The starting design is a 74-residue minibinder that lays three helices against its target, methylated-DNA--[protein]-cysteine S-methyltransferase, a DNA repair protein.

Target sequence: MSTNPDFFDRVYQVVEAIPHGRVTTYGHIARHLGLASSARTVGWALGSAGASHLPCHRVVNRFGALTGRMKFRTPFAMEESLRSEGVTFLDDGTVDLSLHLWDPGEPDG

Starting binder sequence: PPHLRFVNFFLAIFARGGPEGFRRGLEHSIELLRQMIRMLQKWLRENPDDERAARGRAMLEHWQRMLEELKKQQ

Co-folded model of the target and the binder:
């Protein structure tokens, strides 16, 4: 189980590293941190108070959907932050991952 | 319709987890969508004249149709 404080800090370090104008997914973070973690536990870490200052708007689900939007000030805030960084969206409202996906295992993305 | 395409795509993903995985994925998605709908409904009530309100109403309709389709799978 990946619920100890060291795991949360590791998630936070990855999220802090997401470049401006790029996004990653809960699954990519979980995979980067090893087999003991999962997309659900990453989501748990990002919902905690320790993540309040991090660029959590750059974390999307595996389809590029903004499933984290409830954590922001308005229903539009997450999308507006991403668009302000140059992130583009497909017609279905998801992030164009072919252009913007950042894998934390990649140097410079 | 776009909402049906999204629903069908997610249902295919849920099915990869077997019957129990399908049920858990479906339940989670329904709850998340209800929460998103409640947040958007609240925002629309509090901001009827905001320039984004028309987009918000269209988004709410889309999410409500998705919720309706997901609930049919229960």
């Amino acid at each position: 189980m990946s619920t100890n404080p060291d795991f949360f800090d590791r998630v936070y370090q990855v999220v802090e590293a997401i470049p401006h104008g790029r996004v990653t997914t809960y699954g990519h973070i979980a995979r980067h941190l090893g087999l003991a973690s999962s997309a659900r536990t990453v989501g748990w870490a990002l919902g905690s108070a320790g993540a309040s200052h991090l660029p959590c708007h750059r974390v999307v689900n595996r389809f590029g959907a903004l499933t984290g939007r409830m954590k922001f000030r308005t229903p539009f805030a997450m999308e507006e932050s991403l668009r302000s960084e140059g992130v583009t969206f497909l017609d279905d409202g998801t992030v164009d991952l072919s252009l913007h996906l950042w894998d934390p295992g990649e140097p410079d993305g | 319709p776009p909402h049906l395409r999204f629903v069908n795509f997610f249902l295919a993903i849920f099915a990869r987890g077997g019957p129990e995985g399908f049920r858990r994925g479906l339940e989670h998605s329904i709850e998340l969508l209800r929460q998103m709908i409640r947040m958007l409904q609240k925002w629309l009530r509090e901001n009827p004249d905001d320039e984004r309100a028309a987009r918000g109403r269209a988004m709410l309709e889309h999410w409500q149709r998705m919720l309706e389709e997901l609930k049919k799978q229960q």

On binder helix 1, Phe9, Phe10 and Ile13 gather around target Phe63, while Phe6 rests on target Asp92. Helix 2 runs across target Thr67, Arg69, Met70, Thr74, Pro75 and Phe76. The following loop and helix 3 add to the cover on Phe76 and bring arginines to target Glu79 and Glu80. All structures and binding changes described here are a computer model's predictions, not laboratory observations. Each design alters the parent sequence, meaning the best binder so far.

The first design makes the change Gln35→Lys in helix 2, and predicted affinity holds level. Either side chain lies against target Met70, so the added charge seems to matter little. The parent sequence is kept.

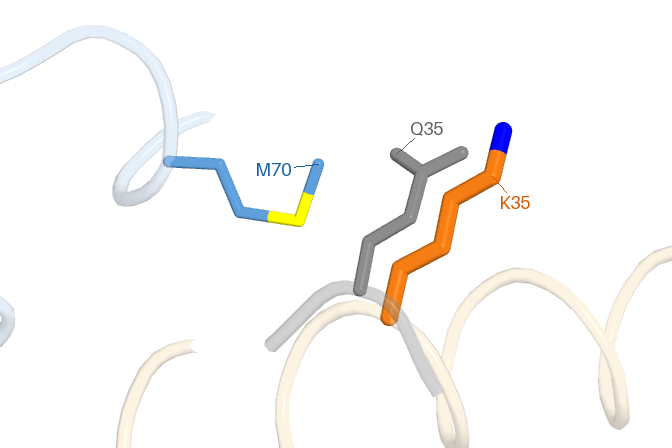
Gln35→Lys beside target Met70, with the old side chain in gray, the new one in orange and the target in blue. Only one of the repeated predictions is pictured each time, with dashes for its possible hydrogen bonds; the discussion ignores those that don't recur across predictions.

Leu40→Pro, also in helix 2, is computed to be unfavorable. Leucine sits against target Pro75, whereas the variant cannot be placed reliably. Proline lacks the backbone amide hydrogen that a helix uses, so it may distort this helix as well as remove a nonpolar contact. Leu40 stays.

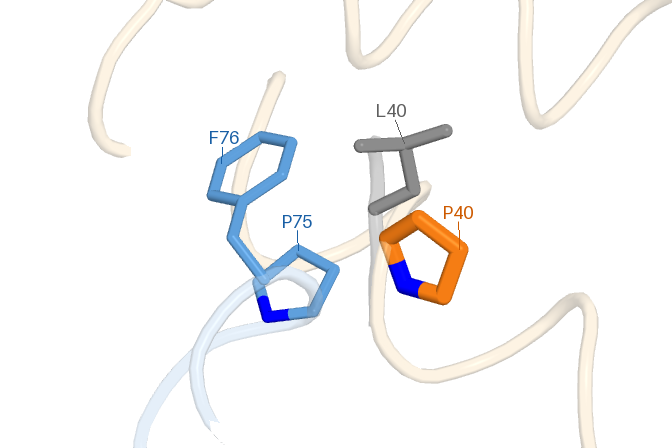
Leu40→Pro with target Pro75 and Phe76.

With Ile13→Val in helix 1 and Met59→Gln in helix 3, predicted affinity falls steeply. In the parent sequence, Ile13 touches target Phe63 and Met59 touches target Phe76. The variant has no dependable pose. Less nonpolar cover on either ring could be responsible, and neither change is kept.

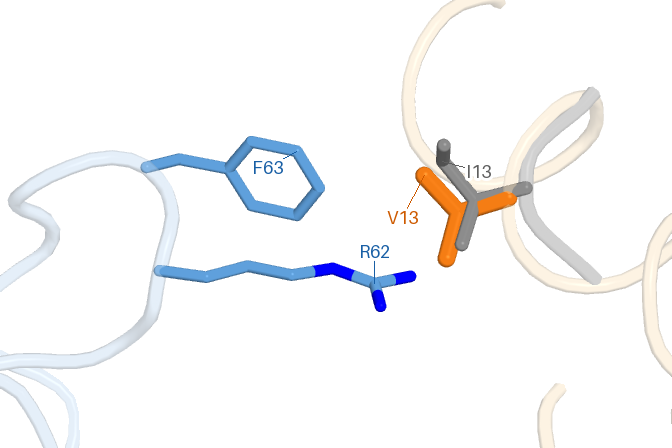
Ile13→Val laid onto the parent's pose, with target Arg62 and Phe63.

The loop changes Gly18→Glu and Arg52→Tyr are together computed to be unfavorable. Gly18 has no lasting contact, but Arg52 lies on target Phe76 and forms a salt bridge with target Glu80. Tyrosine cannot supply that charge, although the variant's placement is uncertain and losing a flexible glycine may also contribute. Both changes are dropped.

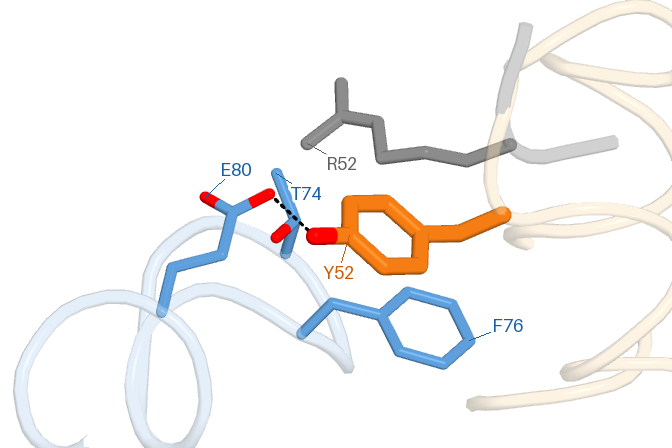
Arg52→Tyr with target Thr74, Phe76 and Glu80.

When Arg52→Glu is made alone, predicted affinity falls sharply. No trustworthy pose emerges, but a plausible cause is that an acid now faces target Glu80, turning attraction into repulsion. Arginine is retained.

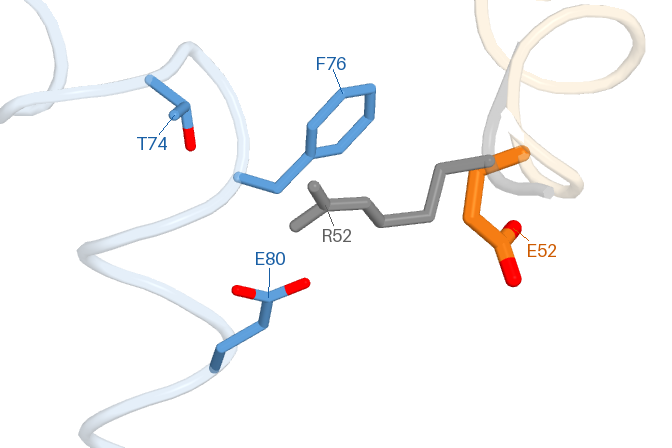
Arg52→Glu superimposed on the parent's pose, with target Thr74, Phe76 and Glu80.

Phe9→Arg and Phe14→Leu, both in helix 1, are computed to be favorable. Position 9 exchanges its contact with target Phe63 for a salt bridge to target Asp92. Leu14 just grazes target Arg62 and Phe63, where Phe14 had no consistent partner. The new charge pair is an appealing explanation, though the effects of the two changes cannot be separated. Both enter the parent sequence.

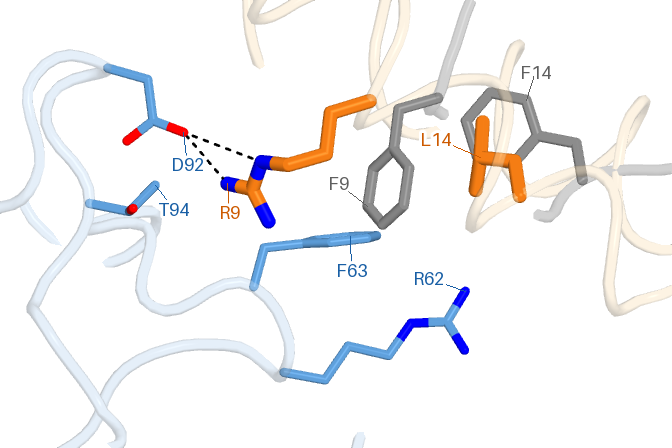
Phe9→Arg and Phe14→Leu with target Arg62, Phe63, Asp92 and Thr94.

Next comes Phe10→Trp in helix 1, for which predicted affinity falls. The larger ring still meets target Phe63, but on helix 2, Gln35 loses target Met70 and Met39 loses target Arg69. Extra bulk at one site may shift the binder enough to loosen another. The change is discarded.

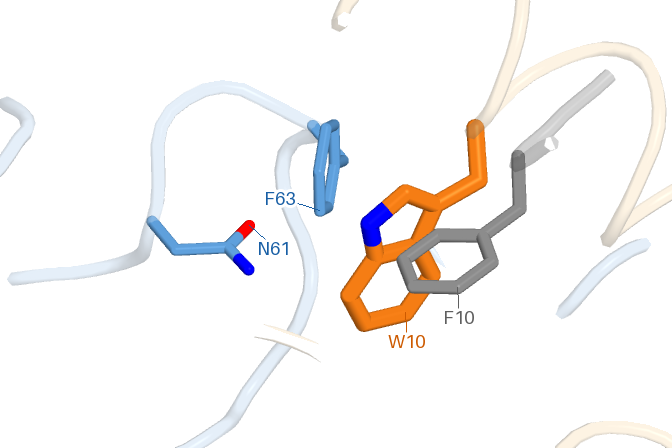
Phe10→Trp with target Asn61 and Phe63.

Trp43→Gln in helix 2 is computed to be strongly unfavorable. The indole ring spans target Pro75 and Phe76, and without it the model finds no convincing placement. A smaller, polar side chain is probably a poor match for these nonpolar rings, and Trp43 remains.

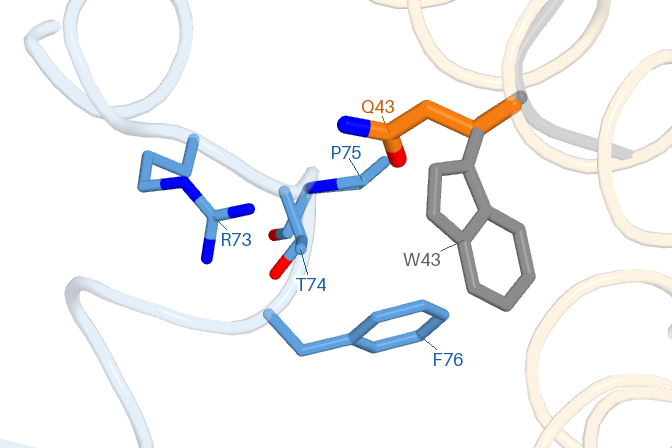
Trp43→Gln laid onto the parent's pose, with target Arg73, Thr74, Pro75 and Phe76.

For Met39→Trp, one helical turn away, predicted affinity rises. Tryptophan preserves methionine's contacts with target Arg69, Met70 and Pro75 and also reaches target Thr74. This stretch of surface appears to have room for a broad, flat side chain. Trp39 is carried forward.

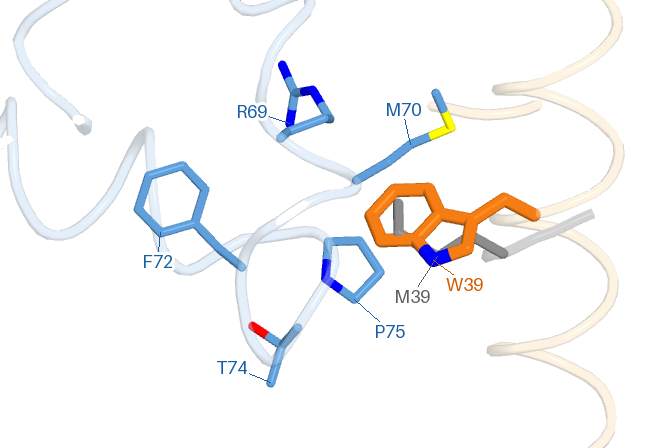
Met39→Trp with target Arg69, Met70, Phe72, Thr74 and Pro75.

Combining Arg5→Tyr with Phe6→His in helix 1 leaves predicted affinity about the same. Position 5 gives up its salt bridge to target Asp91. Where Phe6 touched target Asp92 and Thr94, histidine lies against Asp91 and Asp92 and hydrogen-bonds to the latter. Binder Leu14 also settles onto target Phe63. Gains and losses may cancel, and the parent sequence stands.

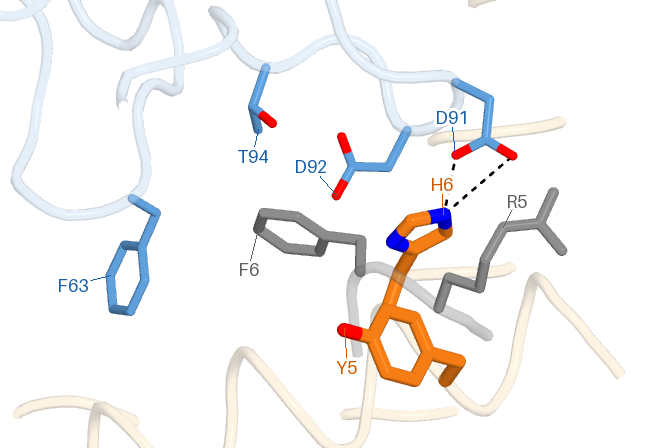
Arg5→Tyr and Phe6→His with target Phe63, Asp91, Asp92 and Thr94.

Phe10→Met is computed to be strongly favorable. Position 10 contacts target Phe63 as before, but now binder Leu14 also closes onto that ring and binder Met36 reaches target Thr67. A slender, flexible side chain may let both helices seat more closely, which would also fit the contacts lost with the bulkier tryptophan. Met10 joins the parent sequence.

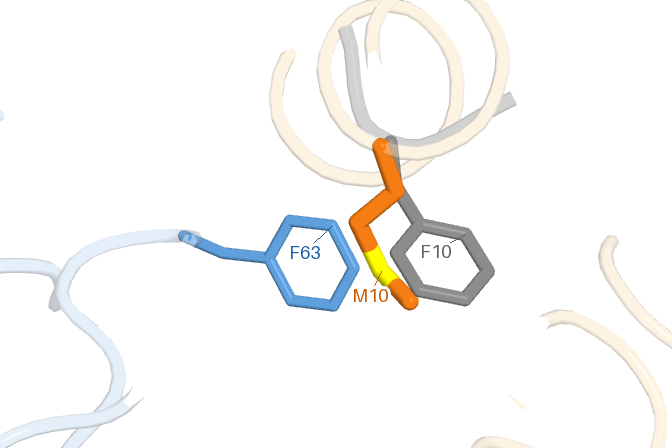
Phe10→Met with target Phe63.

The change Phe6→Ala is computed to be roughly neutral. In the current parent sequence, the ring touches target Phe63, Asp92 and Thr94, while alanine reaches only Asp92. The ring's additional contacts evidently contribute little, but alanine offers no advantage and is not adopted.

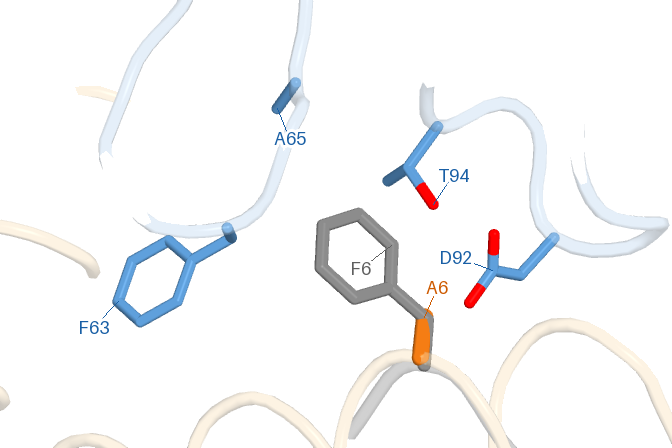
Phe6→Ala with target Phe63, Ala65, Asp92 and Thr94.

With Phe6→Asn, predicted affinity falls. Asparagine stays against target Asp92 and hydrogen-bonds to its backbone, but loses target Phe63 and Thr94. Alanine loses those too without penalty, so the contacts alone do not explain the result. Perhaps the new bond fails to repay the cost of stripping water from the amide. Phe6 stays.

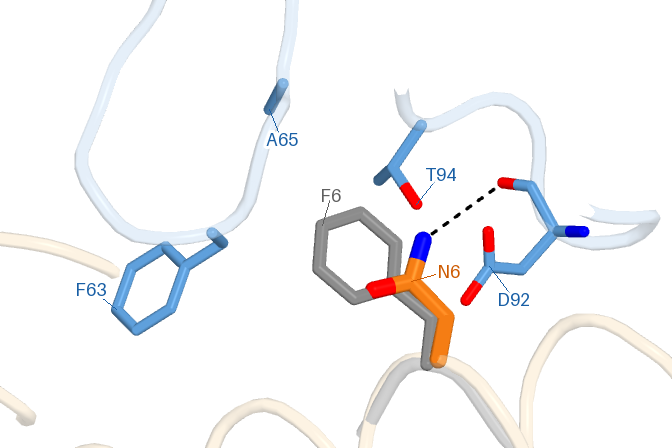
Phe6→Asn with target Phe63, Ala65, Asp92 and Thr94.

In helix 3, the pair Arg55→Ile and Met59→Trp is computed to be highly unfavorable. Arg55 lies on target Phe76 and forms salt bridges with target Glu79 and Glu80, whereas isoleucine merely brushes the ring. Position 59 moves from target Phe76 to target Gly93, and binder Met36 loses target Arg69. Uncovering Phe76 and removing the charge pairing probably both hurt, though neither change can be blamed alone. Both are rejected.

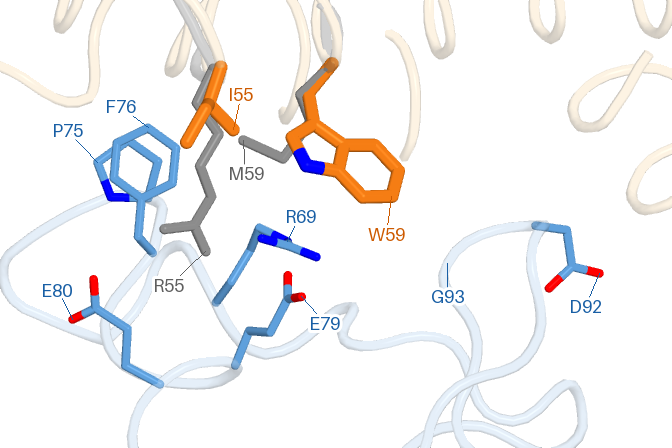
Arg55→Ile and Met59→Trp with target Arg69, Pro75, Phe76, Glu79, Glu80, Asp92 and Gly93.

Arg52→Gln makes little difference to predicted affinity. Glutamine still lies on target Phe76 and replaces the salt bridge to target Glu80 with a hydrogen bond. Set beside the glutamate design, this suggests that the loop position can do without a positive charge but tolerates a negative one poorly. The parent sequence keeps Arg52.

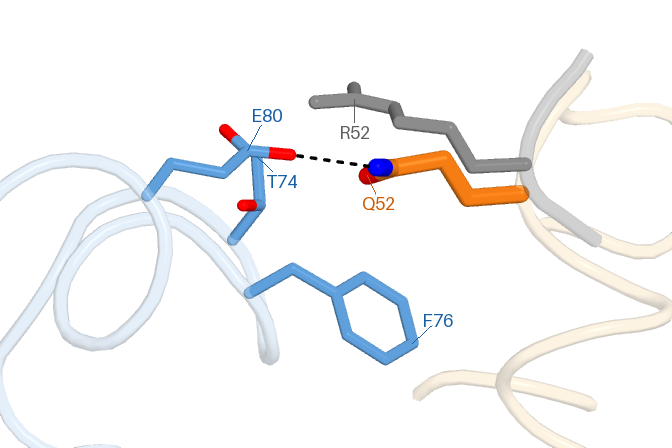
Arg52→Gln with target Thr74, Phe76 and Glu80.

After Phe6→Ile, predicted affinity is essentially unchanged. Isoleucine holds on to target Asp92 and Thr94 while giving up target Phe63. As with alanine, an aromatic ring seems dispensable here. The change is not carried forward.

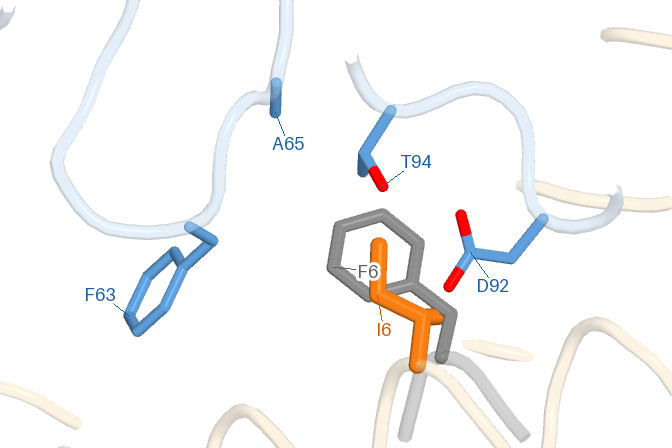
Phe6→Ile with target Phe63, Ala65, Asp92 and Thr94.

Arg5→Ala together with Ile13→Val is computed to be unfavorable. The salt bridge to target Asp91 disappears, and although Val13 touches target Arg62 as well as Phe63, binder Leu14 comes away from Phe63. Both designs containing Val13 fare poorly, which casts suspicion on the shorter side chain, but each carries a second change. Arg5 and Ile13 remain.

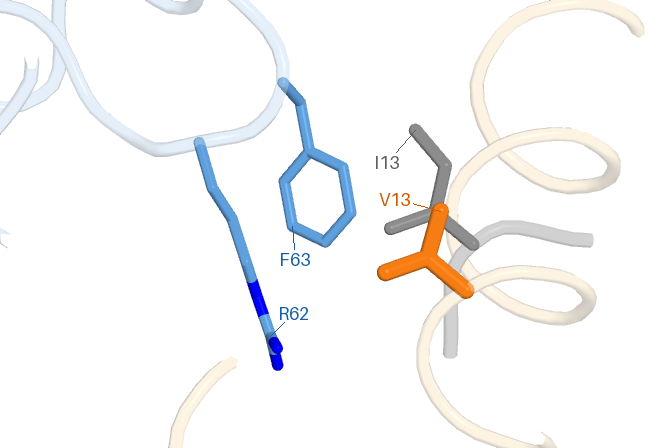
Ile13→Val with target Arg62 and Phe63.

Leu14→Met is computed to be neither favorable nor unfavorable. Both side chains rest against target Phe63, and their similar size and nonpolar character probably make them interchangeable. Leucine is kept.

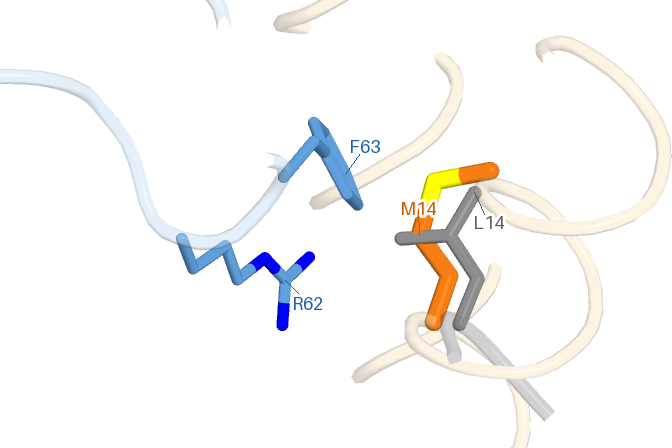
Leu14→Met with target Arg62 and Phe63.

When Phe6→Ile is paired with Met10→Phe, predicted affinity falls a long way. Ile6 touches only target Asp92, and Phe10 still meets target Phe63. Elsewhere, Arg9 loses its hydrogen bond to target Thr94, Leu14 leaves target Phe63 and Met36 leaves target Thr67. Because Ile6 alone is neutral, the return to Phe10 is the likely cause, undoing the contacts that arrived with methionine. Neither change is kept.

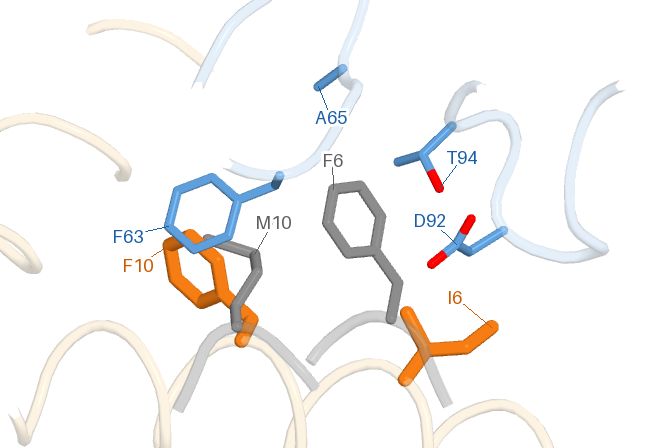
Phe6→Ile and Met10→Phe with target Phe63, Ala65, Asp92 and Thr94.

The best design overall carries Phe9→Arg, Phe10→Met, Phe14→Leu and Met39→Trp. Its predicted affinity is far above that of the starting design, and its interface is modelled with confidence.

Final binder sequence: PPHLRFVNRMLAILARGGPEGFRRGLEHSIELLRQMIRWLQKWLRENPDDERAARGRAMLEHWQRMLEELKKQQ

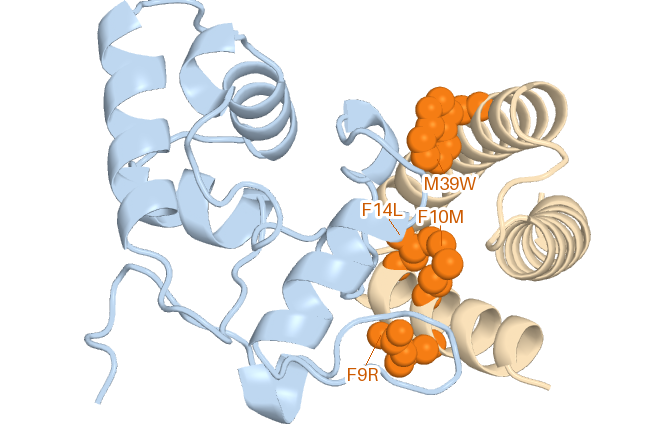
The final complex, with the target in pale blue, the binder in pale orange and side chains that differ from the start as orange spheres.

The predictions favor a binder that covers the target's nonpolar patches and meets the nearby acids with complementary polar groups. Around target Phe63, they favor moderately sized nonpolar side chains: methionine at binder position 10 above all, accompanied by Ile13 and leucine or methionine at 14. Along the target surface from Arg69 to Phe76, they favor broad tryptophan rings at binder positions 39 and 43, with Leu40 between them. The best design also covers target Phe76 with Met59 and pairs Arg9 with target Asp92 and Arg55 with target Glu79 and Glu80, although none of these binder positions is tested alone. Binder position 52 accepts arginine or glutamine opposite target Glu80, position 35 accepts glutamine or lysine, and position 6 accepts small or large nonpolar residues. The predictions disfavor aromatic bulk at binder position 10, asparagine at 6, proline at 40, glutamine at 43 and a negative charge at 52.